Tuning a nanobody against a nuclear transport factor 2 family protein

An aspartate on one of the target's helices offers its carboxylate to a pair of serines in the starting nanobody. The target is a nuclear transport factor 2 family protein from Acidobacteriota, and the site mixes charged side chains with leucines, phenylalanines and prolines. All structures and binding outcomes here are computed, not measured.

Target sequence: MRALVGLIACLLSACAWAQDVCRQIGADDCRDSIAFLHEFRAALEKNDKVAVALMLDYPVRATVKGKSKLVSRQGLLEHFDEIFDPATRCAILKSEDKDLFHNWQGYMIADGRIWWDKRAPKGTPKVKLADAEFVRLLPFHVITINNGGPTTVAACGGK

Starting nanobody: QVQLVESGGGLVQAGGSLRLSCTASGYISRRSIMAWYRQAPGKERELVAAISYYGSTYYADSVKGRFTISRDNTKNTVSLQMDSLKPEDTAVYYCNALVVLWPDDEAQDFWGQGTQVTVSS

In silico complex, binder last:
């Protein structure tokens, strides 16, 4: 009897529900935001600069030559390794879904290293933008990259 | 240029099922939204179901629980499984794709030619 209760308790334990950060966040698009994050990390891990560039909203905020500024797509590609420096890359690649954060500004992870939100692409028909349910399906884009500086992620040499 | 080709329409008795399919030729971005619209005689075209690249879905209230949209991103295909069909579902069904184009990140709206669905009582 104790072995069956122990097995059932483990199966019914917090393992299943405690790992679902989207239930805690409560936003309708949270699972899509995680799918976007996984795609972004996969592109970044492969160092696929074109794939990463496709996932950003331009102009995008990033730090280039020590100055935070709005960067065009061409500027992002030219300064790619400076923007996705080793500490920033590592923090994003080692980030875990349980640390996802959401507020009125959008979603973020890696201690704020990247922020993403929905953006209506230029040219989206106005009739579709007037439909609140269609707007919920709009794609995510990275809107801010907070690159530079040391990381707090222990797996990346942080404290 | 994207071309959308629908299939699977036809005549079916009320309570029956049909599966619509739409395949896109050409580039479909990872940020595309694919959808099915329908237009009955004398009515405006209306959104029936839509699906994001990542699988989030929308359904019109009139079809919830009866219709299921899905997409296969490797084949650039969107499907609409239509169960428990009613005469009110009779319409021309249109495949739609809102595609974000490289390099300008501009959306363009592509439409199929439509496929007739007729539900007899």
């Amino acid at each position: 009897m104790r072995a069956l209760v122990g097995l059932i308790a483990c199966l019914l334990s917090a393992c299943a529900w405690a790992q679902d950060v989207c239930r805690q966040i409560g936003a309708d698009d949270c699972r899509d935001s995680i799918a976007f994050l996984h795609e972004f990390r996969a592109a970044l891990e492969k160092n696929d600069k074109v794939a990463v560039a496709l996932m950003l909203d331009y102009p995008v905020r990033a730090t280039v030559k020590g100055k935070s500024k709005l960067v065009s797509r061409q500027g992002l590609l030219e300064h790619f390794d400076e923007i996705f420096d080793p500490a920033t890359r590592c923090a994003i690649l080692k980030s875990e879904d349980k640390d996802l954060f959401h507020n009125w500004q959008g979603y973020m992870i890696a201690d704020g290293r990247i922020w993403w939100d929905k953006r209506a692409p230029k040219g989206t028909p106005k009739v579709k933008l007037a439909d609140a349910e269609f707007v919920r399906l709009l794609p995510f884009h990275v809107i801010t990259i907070n690159n530079g500086g040391p990381t707090t992620v222990a797996a990346c040499g942080g404290k | 240029q994207v071309q959308l080709v629908e299939s699977g329409g036809g005549l079916v008795q009320a309570g029956g099922s049909l599966r619509l399919s739409c395949t896109a030729s050409g580039y479909i971005s990872r940020r595309s939204i694919m959808a099915w619209y329908r237009q009955a005689p004398g009515k405006e075209r209306e959104l029936v179901a839509a699906i994001s690249y990542y699988g989030s879905t929308y359904y019109a209230d009139s079809v919830k629980g009866r219709f299921t949209i899905s997409r296969d991103n490797t084949k650039n295909t969107v499907s609409l499984q239509m169960d428990s069909l009613k005469p009110e579902d009779t319409a021309v069904y249109y495949c739609n794709a809102l595609v974000v184009l490289w390099p300008d990140d501009e959306a363009q709206d592509f439409w199929g030619q439509g496929t007739q669905v007729t539900v007899s009582s």

Residues are numbered sequentially along each chain, not by an antibody scheme. Mutations are always in the binder, and each mutant is built from and compared with the best design so far.

Mutant 1. Problem: Is p.Asp104Ser/p.Glu106Asp predicted to lose affinity for the target? Solution: No, predicted affinity is about the same, and the starting design stays. In CDR3, Ser104 gives up a glancing contact with target Arg73, while the shorter Asp106 only grazes target Lys122, where Glu106 rests. Neither original contact seems to contribute much at this stage.

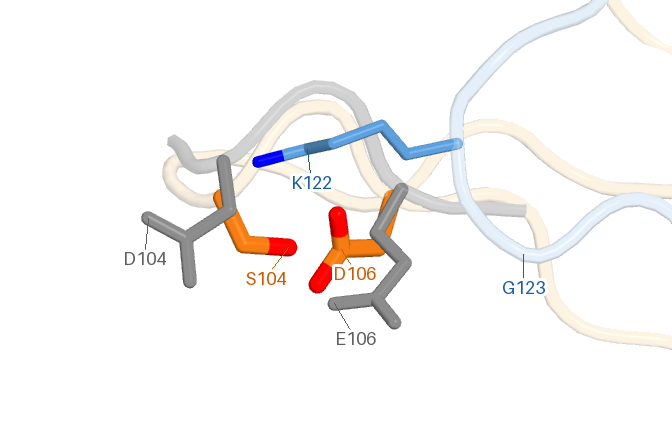
Close-up of p.Asp104Ser/p.Glu106Asp near target Lys122 and Gly123, with old side chains gray, new ones orange and target residues blue. Dashes in these pictures mark polar contacts in a single prediction; the discussion ignores those that don't recur across predictions.

Mutant 2. Problem: What is p.Ala107Thr/p.Asp109Phe predicted to do to binding? Solution: It severely impairs modelled binding and is dropped. In CDR3, Ala107 lies against target Pro121 and shares a backbone hydrogen bond with Lys122, while Asp109 forms a salt bridge with target Lys128. The mutant cannot be placed reliably, so crowding and a lost charge pair are only possible explanations.

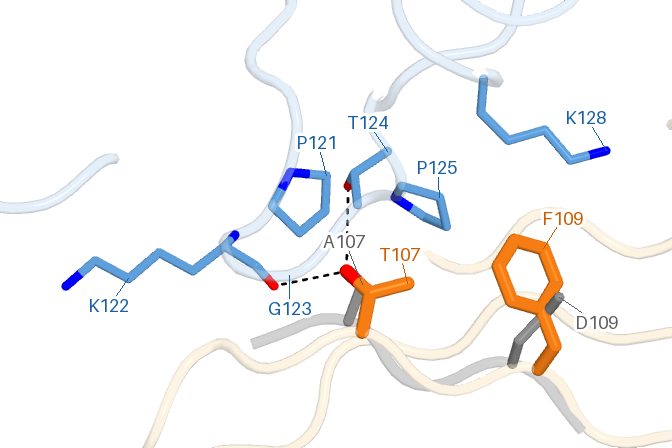
The p.Ala107Thr/p.Asp109Phe mutations with target Pro121, Lys122, Pro125 and Lys128.

Mutant 3. Problem: Does p.Tyr54Asn/p.Ser56Phe leave predicted binding unchanged? Solution: No, predicted binding goes down, so neither mutation is kept. In CDR2, Tyr54 covers target Ala35 and Phe36 and hydrogen-bonds to Glu39, which the smaller asparagine hardly reaches. Phe56 cannot replace the serine's hydrogen bond to target Asp32 and only brushes Leu137. Either loss could loosen the hold on this helix.

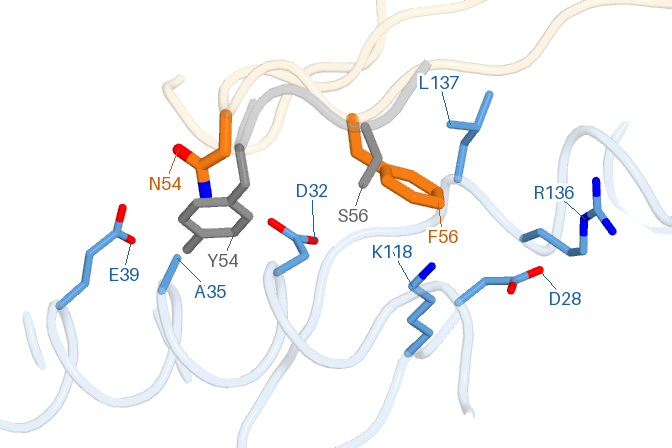
The p.Tyr54Asn/p.Ser56Phe mutations beside target Asp32, Ala35, Glu39 and Leu137.

Mutant 4. Problem: For binding to the target, is p.Tyr53Pro/p.Ser56Ile an upgrade or a downgrade? Solution: A large predicted downgrade, and it is discarded. Tyr53 only skims target Glu39, whereas Ser56 hydrogen-bonds to target Asp32. No dependable bound arrangement emerges for the mutant. Proline may distort the CDR2 backbone, and isoleucine has no hydroxyl to offer the aspartate.

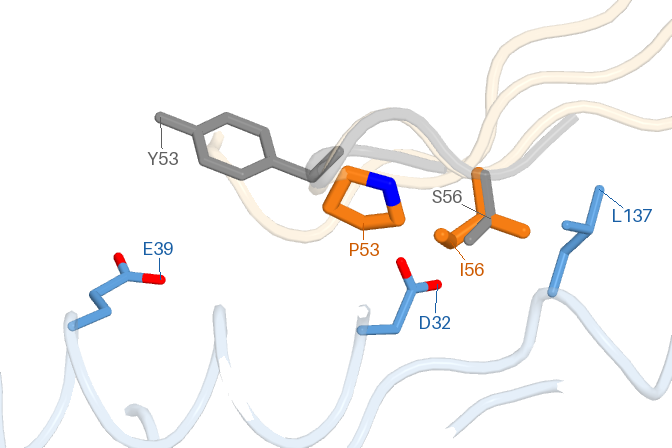
The p.Tyr53Pro/p.Ser56Ile mutant laid onto the earlier design's pose, with target Asp32, Glu39 and Leu137.

Mutant 5. Problem: Might p.Ile33Phe/p.Tyr54Val/p.Leu98Phe be expected to bind more poorly? Solution: Yes, far poorer binding is expected, and the starting design stays. Ile33 in CDR1 and Leu98 in CDR3 both meet target Phe134, so two new rings might crowd that patch. Valine also lacks the reach of Tyr54 across the target helix. The mutant's placement is too uncertain to check either idea.

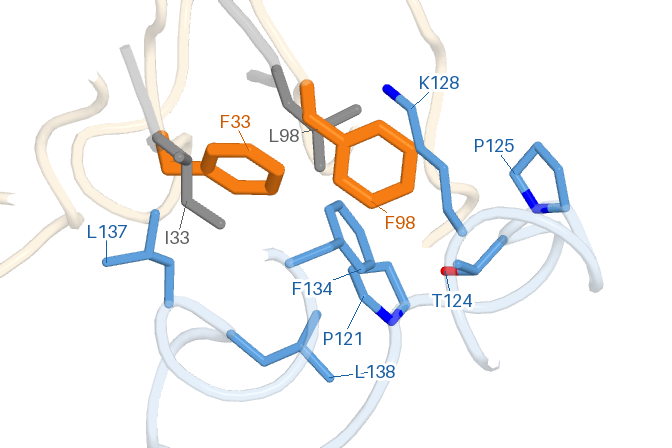
The p.Ile33Phe/p.Leu98Phe mutations near target Phe134, Leu137 and Leu138.

Mutant 6. Problem: Is p.Ile28Phe/p.Tyr58Lys predicted to improve on the best design so far? Solution: Yes, it is a predicted improvement, and both mutations carry forward. Binder Tyr58 in CDR2 simply leans on target Glu133, but lysine forms salt bridges with both Glu133 and Asp131. Binder position 28 makes no lasting contact before or after, so the charge match is the likelier cause.

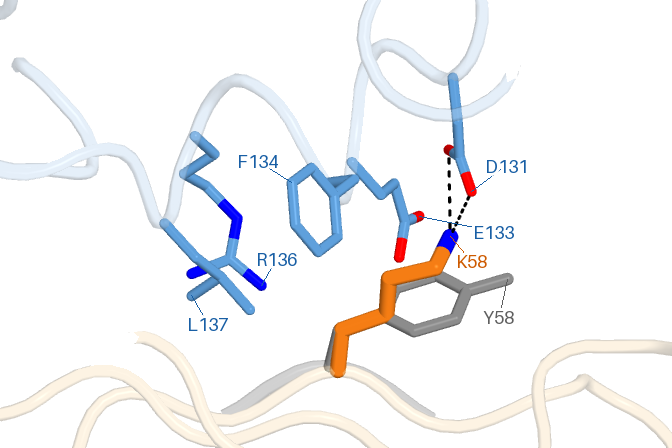
The p.Tyr58Lys mutation with target Asp131 and Glu133.

Mutant 7. Problem: Does p.Tyr53Lys/p.Val100Asn lose affinity in the model? Solution: No, it gains predicted affinity and becomes the best design so far. Lys53 turns a marginal contact with target Glu39 into a salt bridge, while Asn100 eases off target Pro121. Elsewhere, binder Leu98 moves from target Phe134 to Thr124, and binder Trp102 gains packing against target Val50 and Ala53. Pairing another acid with lysine plausibly helps, though neither mutation is tested alone.

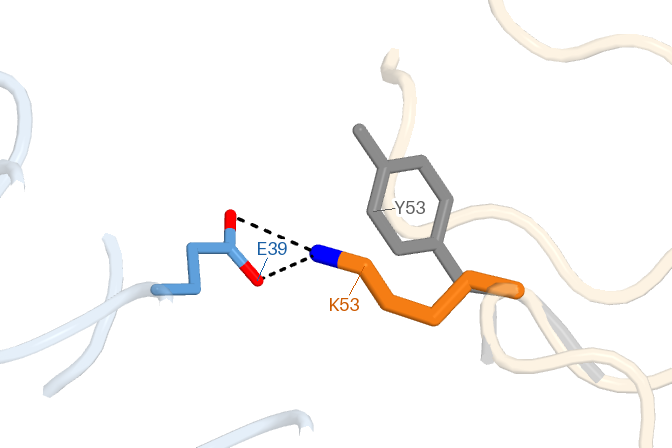
The p.Tyr53Lys mutation beside target Glu39.

Mutant 8. Problem: What does p.Ile51Gln/p.Tyr54Met do to binding? Solution: It greatly impairs predicted binding and is set aside. Binder position 51 only grazes target Leu137 either way. Tyr54 lies across target Asp32, Ala35 and Phe36, whereas methionine finds no stable contact, and the binder's Lys53 salt bridge also goes. A flexible chain seems a poor substitute for that ring.

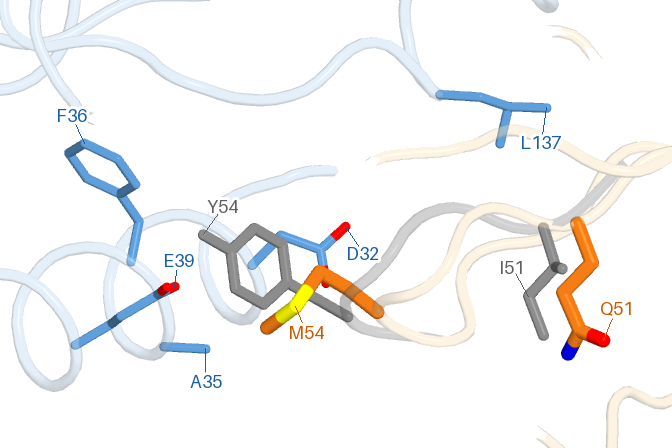
The p.Ile51Gln/p.Tyr54Met mutations with target Asp32, Ala35, Phe36 and Leu137.

Mutant 9. Problem: Does p.Lys58Tyr/p.Asn100Thr leave binding unchanged? Solution: No, computed binding goes down, so Lys58 and Asn100 stay. The restored tyrosine still touches target Glu133 but cannot form the salt bridge to Asp131. Threonine, like asparagine, scarcely meets target Pro121. The lost charge is the simplest explanation, although packing also shifts elsewhere.

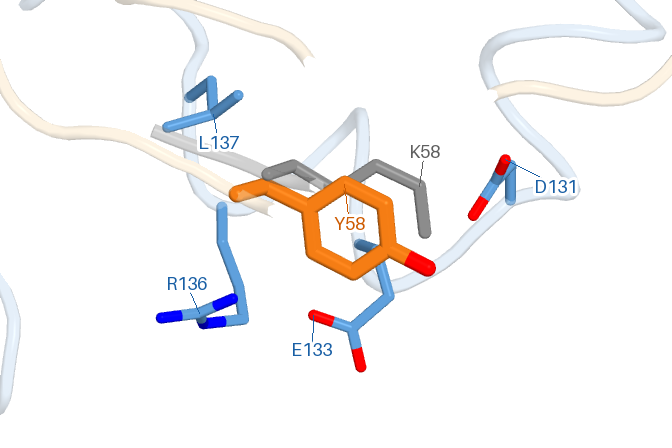
The p.Lys58Tyr mutation near target Asp131, Glu133 and Leu137.

Mutant 10. Problem: Is p.Tyr54Ala/p.Leu98Met/p.Asp109Tyr an upgrade or a downgrade for binding? Solution: A predicted downgrade, and it is not kept. Alanine retains just a trace of contact with target Asp32, and Tyr109 gives up the salt bridge to target Lys128. Met98 trades target Thr124 for Pro121 and Phe134, which apparently does not make up for those losses.

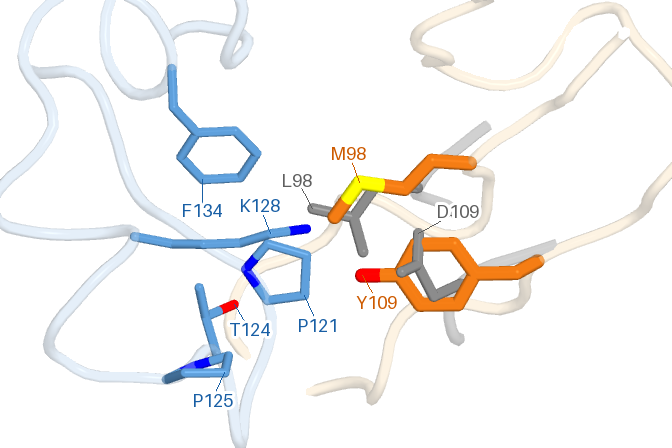
The p.Leu98Met/p.Asp109Tyr mutations with target Pro121, Thr124, Lys128 and Phe134.

Mutant 11. Problem: Might p.Ser52Asn/p.Leu98Asn/p.Val99Gly be expected to bind more poorly? Solution: No, it is predicted to bind better, and all three mutations carry forward. Asn52 keeps the hydrogen bond to target Asp32, and its longer amide adds one to the backbone of Leu137. Binder Tyr54 gains packing and a backbone hydrogen bond at target Phe140. Asn98 loses the leucine's contact with target Thr124, and binder position 99 stays out of contact, so the benefit may lie in CDR2.

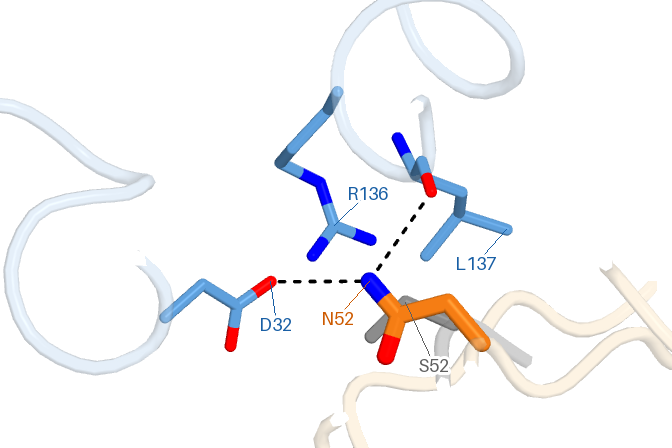
The p.Ser52Asn mutation with target Asp32, Arg136 and Leu137.

Mutant 12. Problem: Is p.Asn52Ser/p.Ser56Thr/p.Asp109Glu predicted to beat the best design so far? Solution: No, the predictions are roughly equal, and it is not adopted. Ser52 loses both of the asparagine's hydrogen bonds. However, Thr56 keeps a bond to target Asp32 while adding packing against Arg136 and Leu137, and Glu109 reaches target Lys128 for a salt bridge. Gains and losses may cancel.

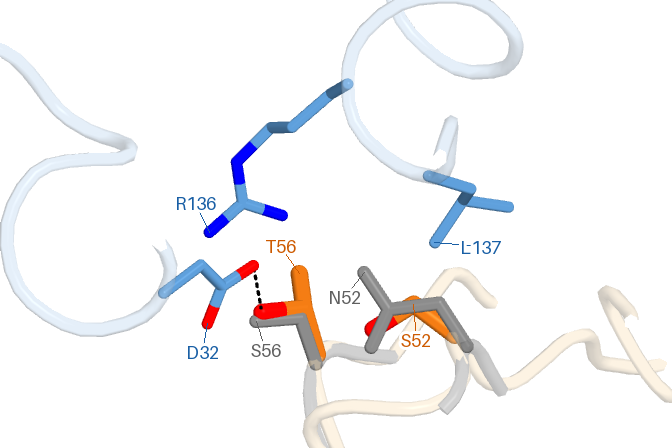
The p.Asn52Ser/p.Ser56Thr mutations beside target Asp32, Arg136 and Leu137.

Mutant 13. Problem: Does p.Ile33Trp/p.Tyr54Ile lose affinity for the target? Solution: Yes, predicted affinity falls sharply, and the mutant is dropped. Trp33 keeps target Phe134 but exchanges Leu137 for Pro121. Ile54 touches only target Asp32, giving up Ala35, Phe36 and Phe140. The nanobody shifts, and its Arg31 loses a hydrogen bond to the backbone of target Leu54, suggesting that the new shapes fit poorly.

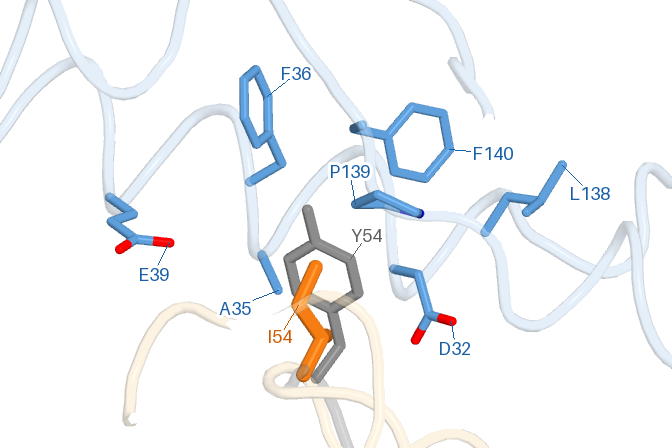
The p.Tyr54Ile mutation with target Asp32, Ala35, Phe36 and Phe140.

Mutant 14. Problem: How does p.Asn52Glu/p.Lys58Gln affect binding? Solution: It strongly impairs modelled binding and is discarded. Glu52 replaces a hydrogen bond donor with a negative charge close to target Asp32, and neutral Gln58 loses the salt bridge to target Asp131. Binder Tyr54 also lets go of target Phe140. Added repulsion and lost attraction probably combine on this acidic surface.

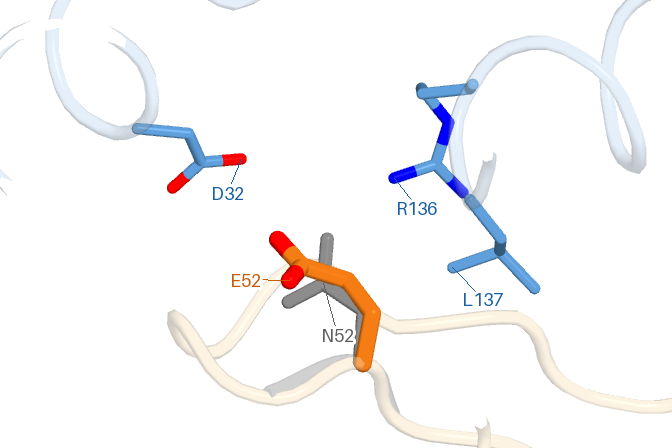
The p.Asn52Glu mutation near target Asp32 and Leu137.

Mutant 15. Problem: Does p.Asn52Ser/p.Lys58Tyr leave binding unchanged? Solution: No, predicted binding goes down, so neither reversion is kept. Ser52 holds target Asp32 but misses the backbone of Leu137, and binder Tyr58 rests on target Glu133 without pairing with Asp131. This fits the earlier results at both positions, without separating their contributions.

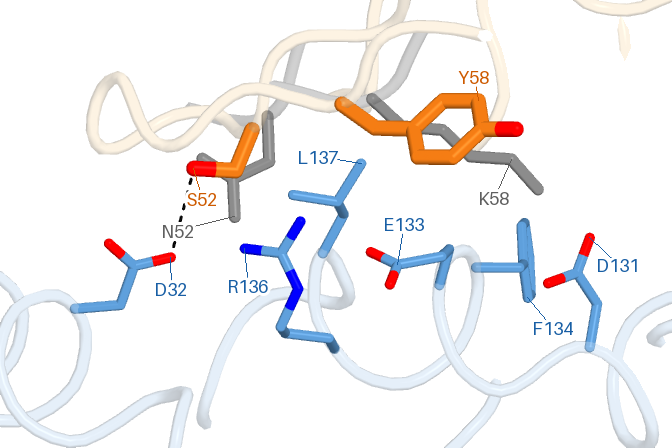
The p.Asn52Ser/p.Lys58Tyr mutations with target Asp32, Asp131, Glu133 and Leu137.

Mutant 16. Problem: For binding, is p.Tyr54Trp/p.Asn100Phe an upgrade or a downgrade? Solution: A steep predicted downgrade, and it is set aside. Trp54 keeps the tyrosine's packing partners and adds target Pro139, while Phe100 extends from target Pro121 to Pro139 and His141. Yet the hydrogen bond to the backbone of target Phe140 disappears, and binder Tyr27 leaves target Leu54. Those losses may matter, but the contacts do not fully explain so large a drop.

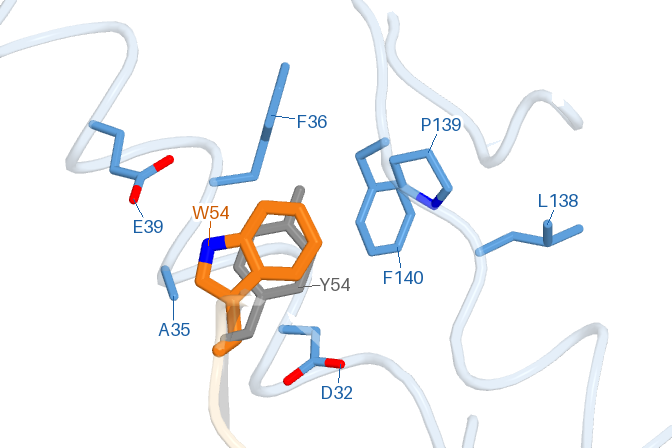
The p.Tyr54Trp mutation beside target Phe36, Pro139 and Phe140.

Mutant 17. Problem: Might p.Ser56Arg/p.Asp104Gln be expected to bind more poorly? Solution: Yes, poorer binding is expected, and it is not kept. Arg56 forms salt bridges with target Asp28 and Asp32 but sits near the positive Arg136, and binder Asn52 and Tyr54 each lose a hydrogen bond. Gln104 gives up the salt bridge that Asp104 now makes with target Arg73. The new charge pairs apparently cannot offset these costs.

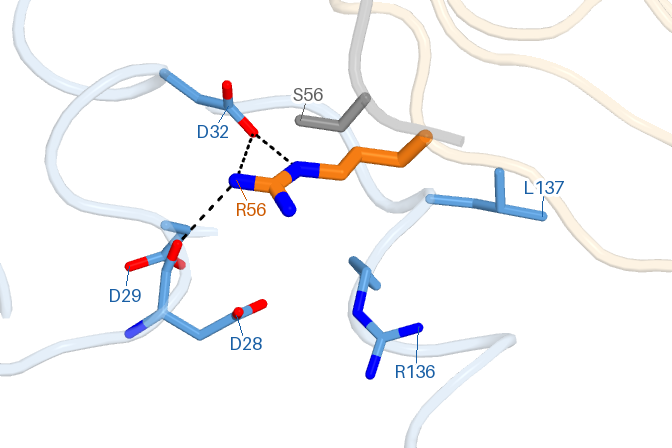
The p.Ser56Arg mutation with target Asp28, Asp32 and Arg136.

Mutant 18. Problem: Is p.Asn52Gln/p.Ser56Met/p.Asp109Ser predicted to improve on the best design so far? Solution: No, it is predicted to be a large step backward and is dropped. Gln52 still bonds to target Asp32 but not to the Leu137 backbone. Met56 swaps a hydrogen bond to target Asp32 for packing against Asp29 and Arg136, and Ser109 loses a faint contact with target Lys128. Binder Tyr54 also leaves target Phe140, suggesting that longer side chains upset the CDR2 network.

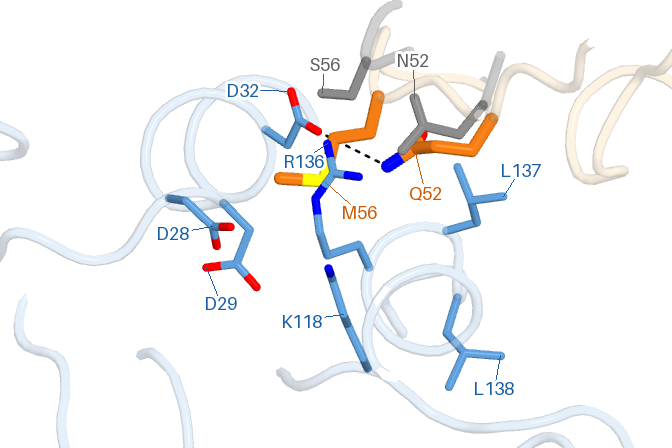
The p.Asn52Gln/p.Ser56Met mutations near target Asp29, Asp32, Arg136 and Leu137.

The best design overall is mutant 11, which carries p.Ile28Phe/p.Ser52Asn/p.Tyr53Lys/p.Tyr58Lys/p.Leu98Asn/p.Val99Gly/p.Val100Asn. It is predicted to bind far better than the start, and its interface is modelled with confidence.

Final sequence: QVQLVESGGGLVQAGGSLRLSCTASGYFSRRSIMAWYRQAPGKERELVAAINKYGSTKYADSVKGRFTISRDNTKNTVSLQMDSLKPEDTAVYYCNANGNLWPDDEAQDFWGQGTQVTVSS

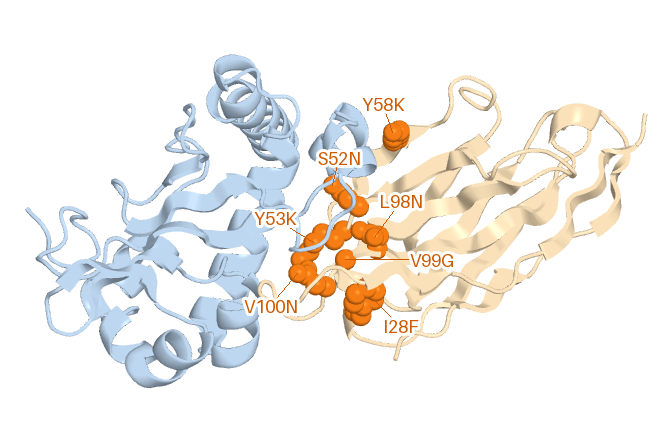
The whole final complex, with the target pale blue, the binder pale orange and side chains that differ from the start as orange spheres.

What does this target want from a binder? The predictions favor a closely fitted CDR2, although mutations made in groups leave individual credit uncertain. Lysines at 53 and 58 pair with target Glu39 and Asp131. Asn52 links target Asp32 to the Leu137 backbone, and a small hydroxyl side chain at binder position 56, serine or threonine, also holds that aspartate. Tyr54 lies on the target helix and bonds to the backbone of target Phe140, and every mutant that replaces it fares worse.

Around this core, the favored design keeps Ile33 against target Phe134 and Leu137, and Trp102 and Pro103 on the patch around target Leu54. Its Asp104 and Asp105 pair with target Arg73, and its Ala107 backbone bonds to target Lys122. The predictions argue against an acid or a longer side chain at binder position 52, aromatic bulk at 33, large or hydrophobic residues at 56, and removing the positive charge at 58.